Target, a PTS EIIB type-3 domain-containing protein from an Erysipelotrichaceae bacterium: MKKIGLFCVGGLTTTLLVNKMKKIANEQGYPLDISAYPTIEMDVKGKNCDLIILGPQAASSLKDVERKYPNKKVMVCDMLAFSQIDAKKILEAAKALLES

Starting design, a 93-residue minibinder: QHLEKISKEEFKKRIKRLVRLKKKNKNNKKALRIIRRRGRRLFNRFVRSHGLDEDEIADVILEIAEEDDDDDNDTILFFVWVFEGAADFDDLN

A model of the two together, with the target as the first chain:
């Protein structure tokens, strides 16, 4: 099972997004281990991720994260998709990157 | 004042009504202000009277969203609008 870490602000929006992504992934027969973490936990939690998703608020960290984890897949979450909890759009982008 | 406990089924019913009213009144700022305030009050009453944590709240919200007829995330967007969207009515003028 692939591990996705979403590194962003906490709150109900993030919780709804993660839970809806999990539900859609299970419905598609592609179960994923998806968790959200505060951005400050990147050094500890990023190690165990197959894919790192940076919330739009942490987009400026992209190059630093890619340097720290040069062999991991890293993406920035689309700001509109995040704010609208467009879990399907975010999940499909994540799956495409995991399979690339 | 005390928080009157509202059943999960009554909460769902009232949320679905507010979602429909928001859609019907999308161009009516006064109505939207009232609907948003009612949504906040209803949410707070339900959450506090049941002692729900964030994951339990998410489960209820997603359950309501799965029961929507049009599958366009109207319920989810309603909650984003009510408490994690733009500033409250006073900030918007």
């Amino acid at each position: 099972m692939k591990k996705i870490g979403l590194f962003c602000v906490g709150g109900l929006t993030t919780t709804l997004l993660v839970n809806k992504m999990k539900k859609i992934a299970n419905e598609q027969g592609y179960p994923l281990d998806i968790s959200a973490y505060p951005t400050i936990e990147m050094d500890v939690k990023g190690k165990n991720c197959d894919l790192i998703i940076l919330g739009p608020q942490a987009a400026s960290s992209l190059k630093d994260v890619e340097r720290k984890y040069p062999n991991k897949k890293v993406m920035v979450c689309d700001m509109l998709a995040f704010s609208q909890i467009d879990a399907k759009k975010i999940l499909e982008a994540a799956k495409a990157l995991l399979e690339s | 004042q005390h928080l009157e406990k509202i059943s999960k089924e009554e909460f769902k019913k009232r949320i679905k009504r507010l979602v429909r009213l928001k859609k019907k009144n999308k161009n009516n700022k006064k109505a939207l202000r009232i609907i948003r305030r009612r949504g906040r009050r209803l949410f707070n009453r339900f959450v506090r009277s049941h002692g729900l944590d964030e994951d339990e709240i998410a489960d209820v919200i997603l359950e309501i969203a799965e029961e929507d007829d049009d599958d366009d995330n109207d319920t989810i967007l309603f909650f984003v609008w009510v408490f994690e969207g733009a500033a409250d009515f006073d900030d918007l003028n």

The target site combines helical residues (Leu12, Thr13, Thr15, Leu16, Asn19, Lys20, Lys23, Glu27, Ser83, Gln84) with loop residues Gly11, Ile85 and Asp86. The binder initially meets it mainly through helices 3 and 4. All structures and outcomes here are computed, and none has been confirmed experimentally. Swaps always refer to the binder, and the residues they contact belong to the target.

## Trial 1

Ile61Tyr/Leu62Asp alters helix 3, where Ile61 packs against target Leu12 and Leu16, and Leu62 against Leu16, Asn19, Lys20 and Lys23. The binder is predicted to end up binding worse than the starting design, which remains the current lead. No reliable pose emerges. A bulky ring and a charge may both fit poorly beside the target's leucines.

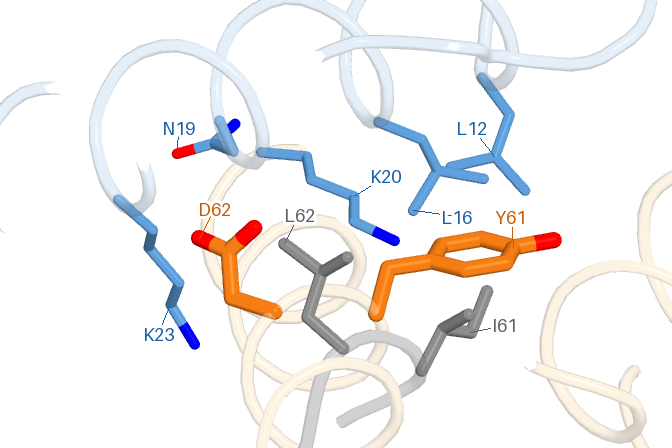
Ile61Tyr/Leu62Asp overlaid on the earlier pose near target Leu12, Leu16 and Lys20, with old side chains gray, new ones orange and target residues blue. Throughout, dashed lines are the polar contacts of just the one model drawn; some don't hold up in repeat predictions, and the text doesn't count them.

## Trial 2

Phe43Tyr/Asp91Leu replaces a helix 2 ring that grazes target Leu12 and a helix 4 residue without stable contact. For this variant, the modelled interface binds far better, and it becomes the current lead. Tyr43 packs against Leu12, while Leu91 stays unengaged. Binder Ala58 also gains Thr15, and Asp59 hydrogen-bonds to Asn19. Helix 3 may be better seated, though neither swap can be credited separately.

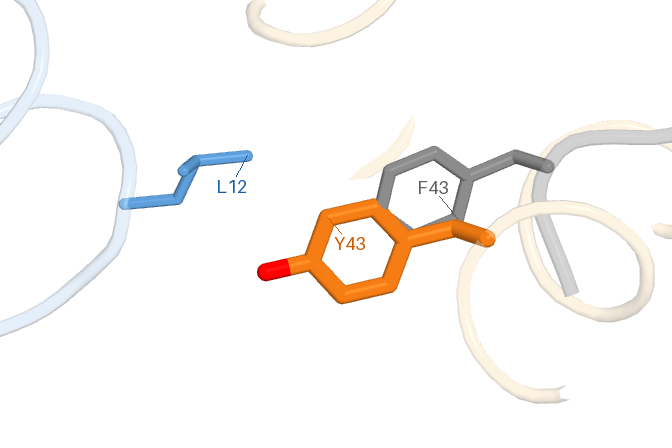
Phe43Tyr beside target Leu12.

## Trial 3

Leu77Met/Glu84Phe changes helix 4, where Leu77 rests on target Gln84 and Glu84 currently has no lasting contact. Taken together, the swaps appear to strongly disfavor predicted binding. Met77 retains Gln84 and Phe84 reaches Thr13, but binder Asp59 loses its bond to Asn19. An aromatic ring may suit the polar surroundings of Thr13 poorly.

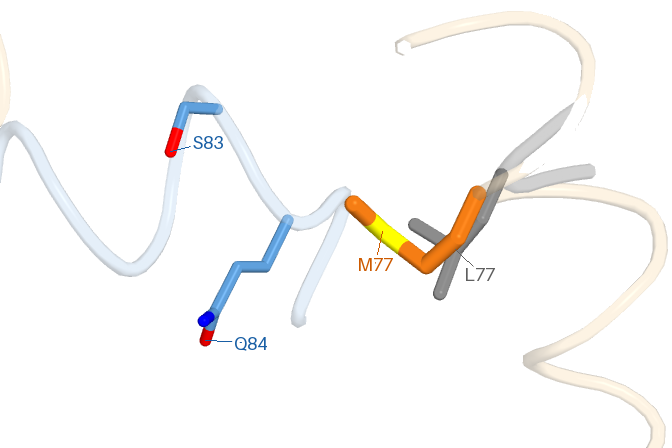
Leu77Met beside target Ser83 and Gln84.

## Trial 4

In Glu54His/Ile76Phe, the outgoing Glu54 packs against target Gly11, Leu12 and Thr15, hydrogen-bonding to Thr15 and the Leu12 backbone. Ile76 lies against Lys20 and Ile85. Relative to the current lead, the pair makes the computed interaction much weaker. The binder cannot be placed confidently. Carboxylates suit the exposed backbone amides at the start of a helix, a role histidine probably fills poorly.

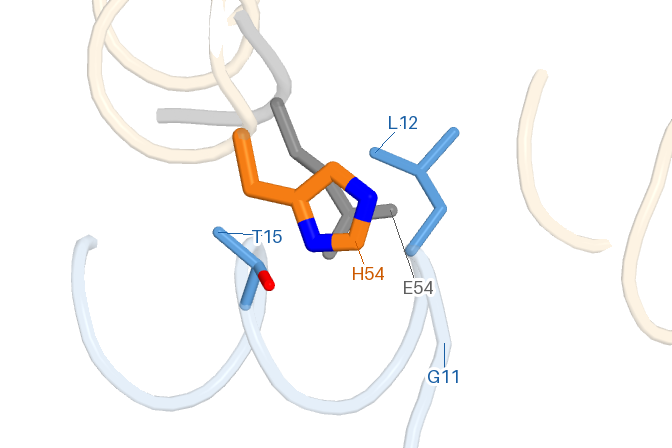
Glu54His near target Gly11, Leu12 and Thr15.

## Trial 5

Asp59Phe/Leu77Met replaces the hydrogen-bond partner of target Asn19 and a residue resting on Gln84. In terms of predicted binding, this is a step backward. Phe59 only brushes Asn19, while Met77 keeps Gln84. Binder Phe79 gains packing against Leu12 as Glu54 loses it. Giving up the hydrogen bond is a plausible cost.

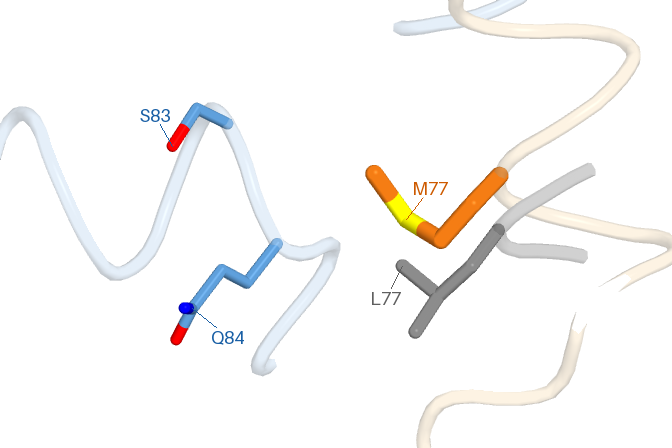
Leu77Met with target Ser83 and Gln84.

## Trial 6

Ile61Phe/Glu66Ile acts on helix 3. Ile61 covers target Leu12 and Leu16, while Glu66 forms a salt bridge with Lys23 and lies near the like-charged Glu27. The binder is expected to bind far worse, and its pose becomes uncertain. Removing the repulsion also removes the salt bridge, and phenylalanine may crowd the leucines.

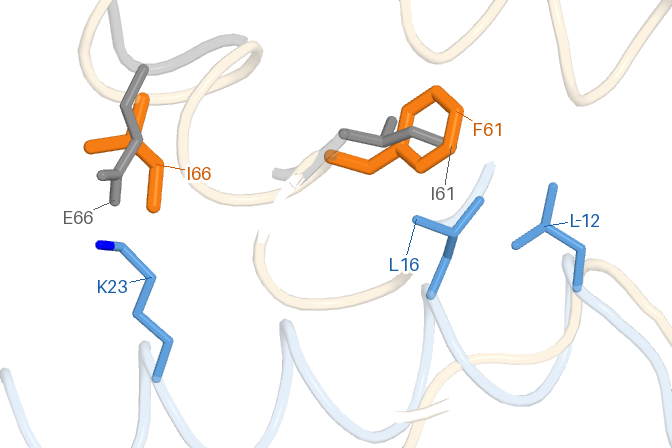
Ile61Phe/Glu66Ile overlaid on the earlier pose near target Leu12, Leu16 and Lys23.

## Trial 7

Asp55Ser/Val80Tyr replaces a helix 3 residue skimming target Thr15 and Asn19 and a helix 4 residue packed against Ile85. This variant's interface is predicted to bind much worse, with no dependable pose. Tyrosine may be too large for the space valine occupies.

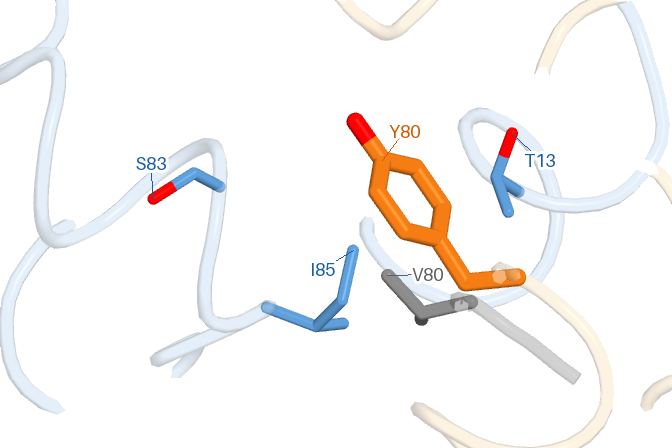
Val80Tyr near target Thr13, Ser83 and Ile85.

## Trial 8

Ile57Leu/Ile61Gln changes two helix 3 isoleucines, the first grazing target Leu12 and the second packing against Leu12 and Leu16. Together, the swaps appear to disfavor modelled binding heavily, leaving the pose unresolved. The polar glutamine is the likelier cause, since it faces hydrophobic side chains.

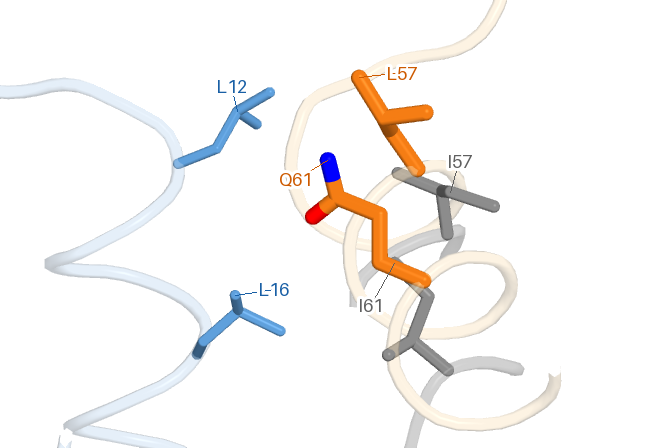
Ile57Leu/Ile61Gln near target Leu12 and Leu16.

## Trial 9

Asp59Asn/Ile76Pro involves the hydrogen bond to target Asn19 and the packing against Lys20 and Ile85. The pair makes the predicted interaction stronger and is carried forward. Asn59 preserves the bond, while Pro76 only skims Leu16 and Ile85. Binder Asn73 gains a bond to the Gln84 backbone, Leu77 reaches Ile85 and Val80 reaches Thr13, although Tyr43 and Glu54 lose some packing. Proline, often tolerated early in a helix, may let helix 4 settle differently.

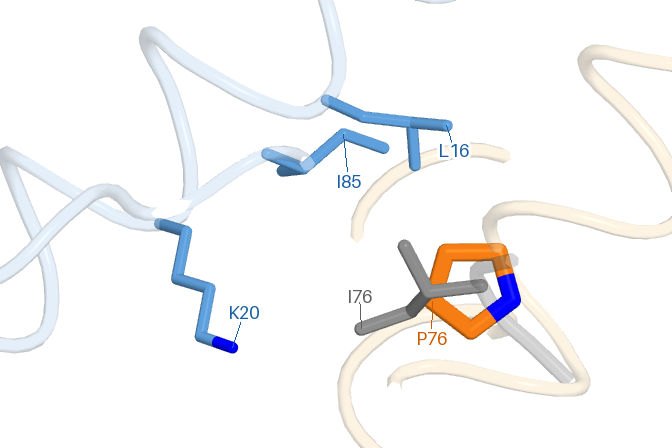
Ile76Pro near target Leu16, Lys20 and Ile85.

## Trial 10

Val80Asp changes only the valine now packed against target Thr13. In terms of computed binding, it is a large step backward, and no trustworthy pose remains. Burying a charge near Leu12, Leu16 and Ile85 probably costs hydration without supplying a compensating partner.

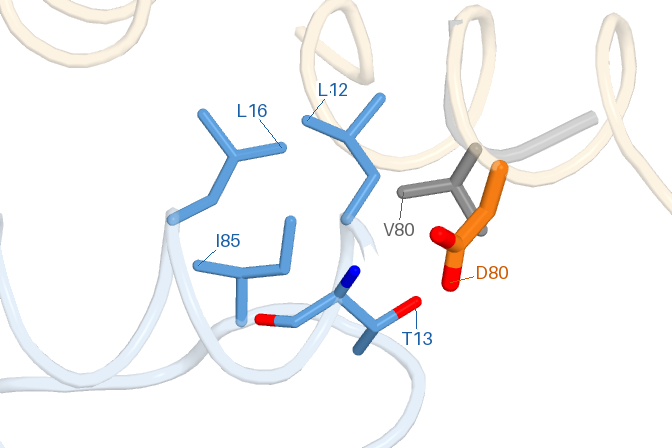
Val80Asp overlaid on the earlier pose near target Leu12, Thr13, Leu16 and Ile85.

## Trial 11

Phe83Val shrinks a helix 4 residue that makes marginal contact with target Leu12. The binder ends up with better predicted binding, and the swap is kept. Val83 packs against Leu12, binder Glu54 regains packing on Gly11 and Leu12, and Asp55 bonds to Asn19. The smaller side chain seems to permit a closer fit.

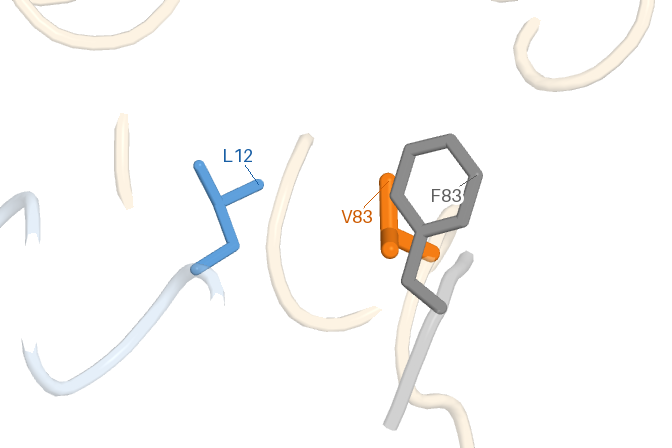
Phe83Val beside target Leu12.

## Trial 12

Asp55Glu/Ala58Lys/Glu84Ala/Leu92Thr spans two helices. Asp55 bonds to target Asn19, Ala58 packs against Thr15 and Leu16, Glu84 bonds to Thr13 and the Leu12 and Thr13 backbone, and Leu92 touches Leu80. The modelled interface binds far worse. The pose shifts, Lys58 merely grazes Thr15, and the other three positions disengage. Binder Asp69 gains a salt bridge with Lys23, but Glu54 loses its bond to Thr15. Crowding at position 58 and lost hydrogen bonds could both contribute.

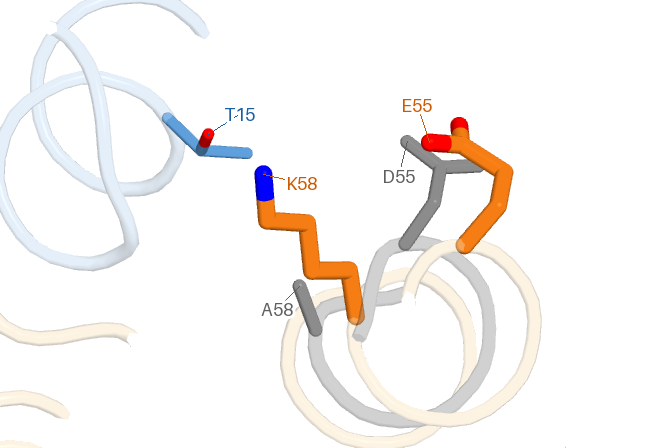
Asp55Glu and Ala58Lys near target Thr15, with the old binder overlaid on the new pose.

## Trial 13

Glu84Asp/Asp88Glu shortens the acid bonded to target Leu12 and Thr13 and lengthens one lacking steady contact. Jointly, the swaps appear to disfavor predicted binding. Neither new residue holds a contact, suggesting that Asp84 falls short of its partners in this setting.

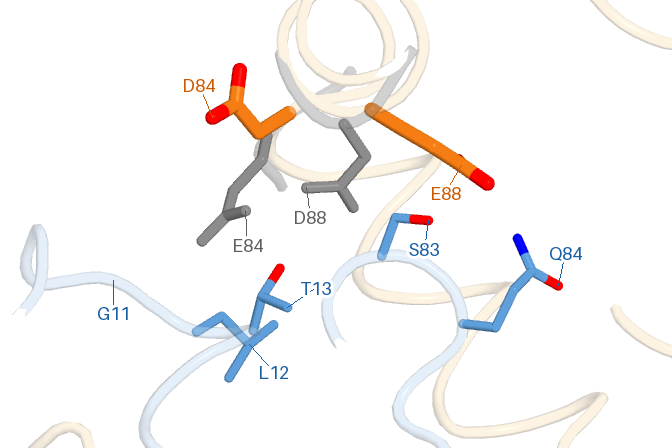
Glu84Asp/Asp88Glu near target Gly11, Leu12, Thr13, Ser83 and Gln84.

## Trial 14

Leu77Ile/Phe79Met/Val80Ala/Glu84Asp reworks helix 4. Leu77 touches target Gln84 and Ile85, Phe79 grazes Leu12, Val80 meets Thr13, and Glu84 bonds to Leu12 and Thr13. The set makes the computed interaction stronger, giving a new current lead.

Ile77 keeps Gln84, Met79 grazes Leu12, and Ala80 keeps Thr13. Asp84 now makes the glutamate's hydrogen bonds and packs against Gly11 and Leu12, while binder Tyr43 regains Leu12. Smaller neighbors may bring the shorter acid within reach, which would explain the contrast with trial 13, but no swap is isolated.

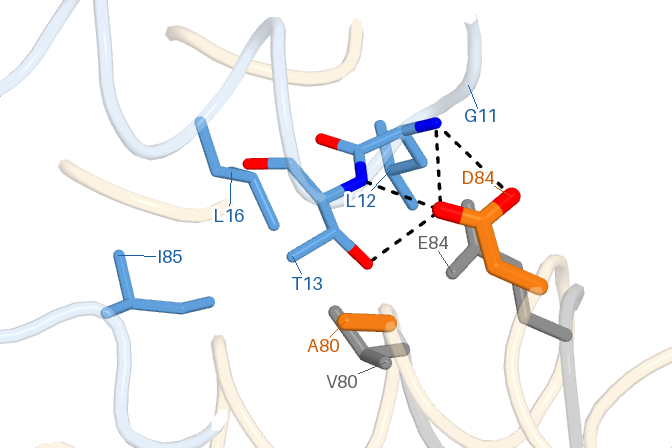
Val80Ala and Glu84Asp near target Gly11, Leu12, Thr13, Leu16 and Ile85.

## Trial 15

Ile57Ser/Glu66Trp/Ile77Ser/Asp84Tyr replaces residues that respectively brush target Leu12, pair with Lys23, rest on Gln84 and bond to Leu12 and Thr13. For predicted binding, this is a major step backward, and the placement is unreliable. Losing two anchoring acids is a likely cause, though the serines also remove hydrophobic surface.

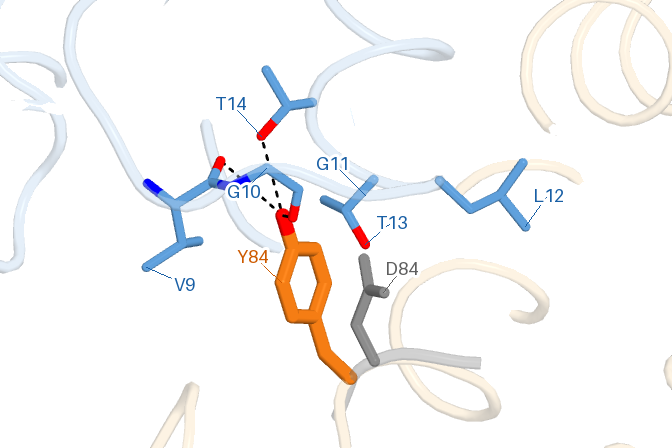
Asp84Tyr near target Val9 through Thr14.

## Trial 16

Asp88Glu lengthens a helix 4 residue with no persistent target contact. The binder is expected to bind about as well as before, so the current lead stands. Glu88 just reaches target Gln57. This apparent indifference points to Glu84Asp as the cost in trial 13, although the background has since changed.

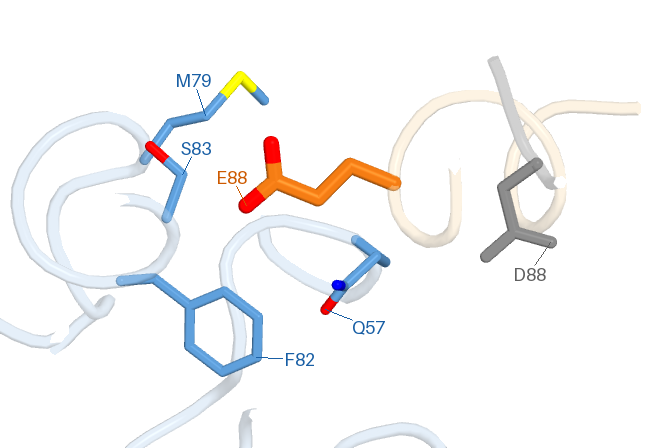
Asp88Glu near target Gln57, Met79, Phe82 and Ser83, with the old binder overlaid on the new pose.

## Trial 17

Tyr43Pro/Pro76Ile replaces the ring packed against target Leu12 and the proline skimming Leu16 and Ile85. The variant's interface is predicted to bind far worse. Ile76 recovers Lys20 and Ile85, but Pro43 disengages. Binder Ala80 loses Thr13, and Asp84 loses Gly11 and its Thr13 backbone bond. Proline may distort helix 2, or isoleucine may displace helix 4.

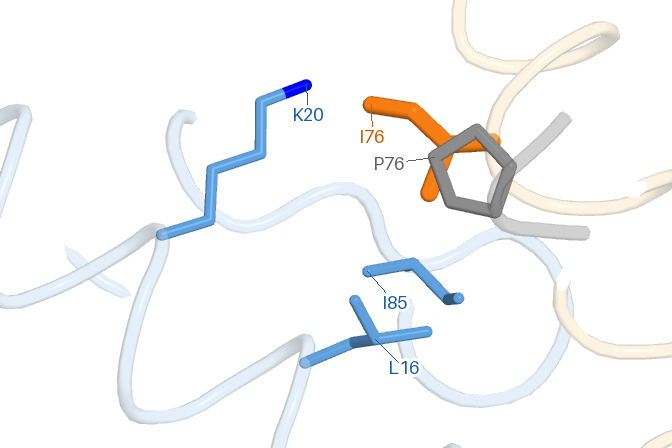
Pro76Ile near target Leu16, Lys20 and Ile85.

## Trial 18

Glu54Met/Ile61Pro changes the acid bonded to target Thr15 and the Leu12 backbone, along with the isoleucine covering Leu12 and Leu16. In combination, the swaps appear to sharply disfavor computed binding, and no convincing pose is found. Methionine cannot reproduce the carboxylate's bonds, and proline probably disrupts helix 3.

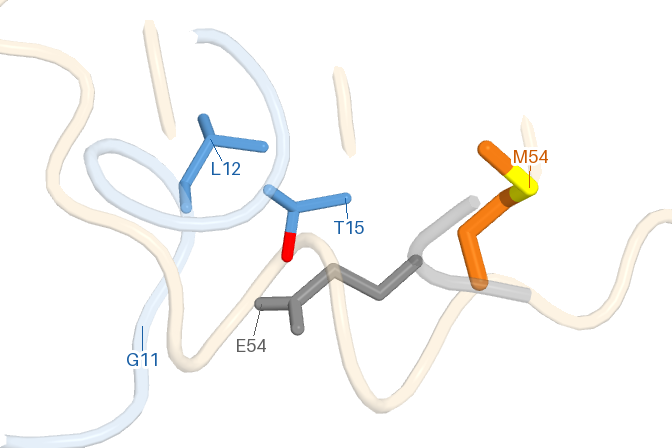
Glu54Met overlaid on the earlier pose near target Gly11, Leu12 and Thr15.

## Trial 19

Ile77Val/Ala80Tyr alters residues packed against target Gln84 and Thr13, respectively. Relative to the current lead, the modelled interaction becomes much weaker. Both contacts survive and Tyr80 adds Ser83, but binder Asn59 loses its bond to Asn19. The ring may prop the partners apart despite touching more of the target.

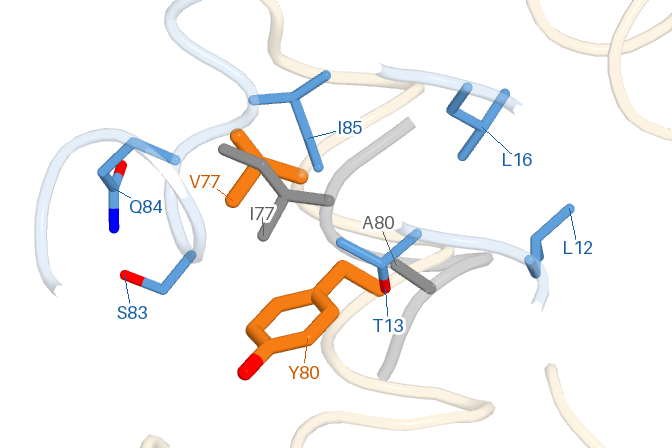
Ile77Val/Ala80Tyr near target Thr13, Ser83, Gln84 and Ile85.

## Final design and target preferences

The best design is that of trial 14: QHLEKISKEEFKKRIKRLVRLKKKNKNNKKALRIIRRRGRRLYNRFVRSHGLDEDEIANVILEIAEEDDDDDNDTPIFMAWVVDGAADFDLLN

It carries Phe43Tyr/Asp59Asn/Ile76Pro/Leu77Ile/Phe79Met/Val80Ala/Phe83Val/Glu84Asp/Asp91Leu. Its interface is modelled with confidence, and its predicted binding is far better than that of the starting design.

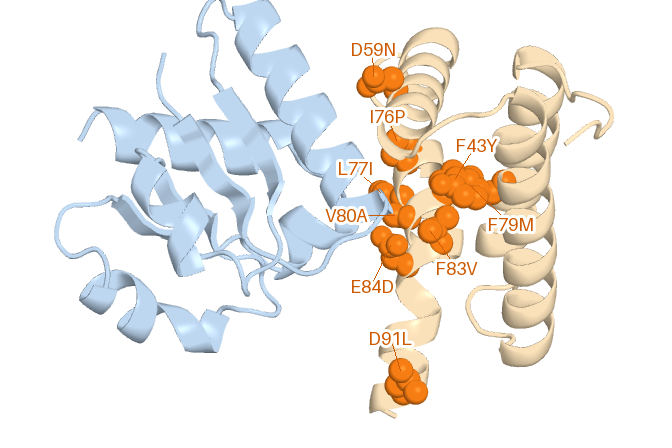
The final complex, with the target pale blue, the binder pale orange and side chains differing from the start as orange spheres.

The predictions favor a close-fitting hydrophobic surface around target Leu12 and Leu16, supplied by binder Tyr43, Ala58, Ile61, Leu62 and Val83. Binder position 80, against Thr13, suits a small nonpolar side chain, and Ile77 rests on Gln84.

They also favor acids at binder positions 54 and 84, bonding to target Thr15, Thr13 and the backbone of Leu12 and Thr13. The better length at 84 seems to depend on its neighbors. At the edges, binder Asp55 and Asn59 bond to Asn19, Glu66 pairs with Lys23, and Asn73 bonds to Lys20 and the backbone of Gln84 and Ile85.

The clearest thing to avoid is aspartate at binder position 80, and valine is preferred over phenylalanine at 83. Evidence from combined swaps also argues against tyrosine at 80, lysine at 58, replacing Ile61, proline at 43, and removing the acids at 54, 66 or 84.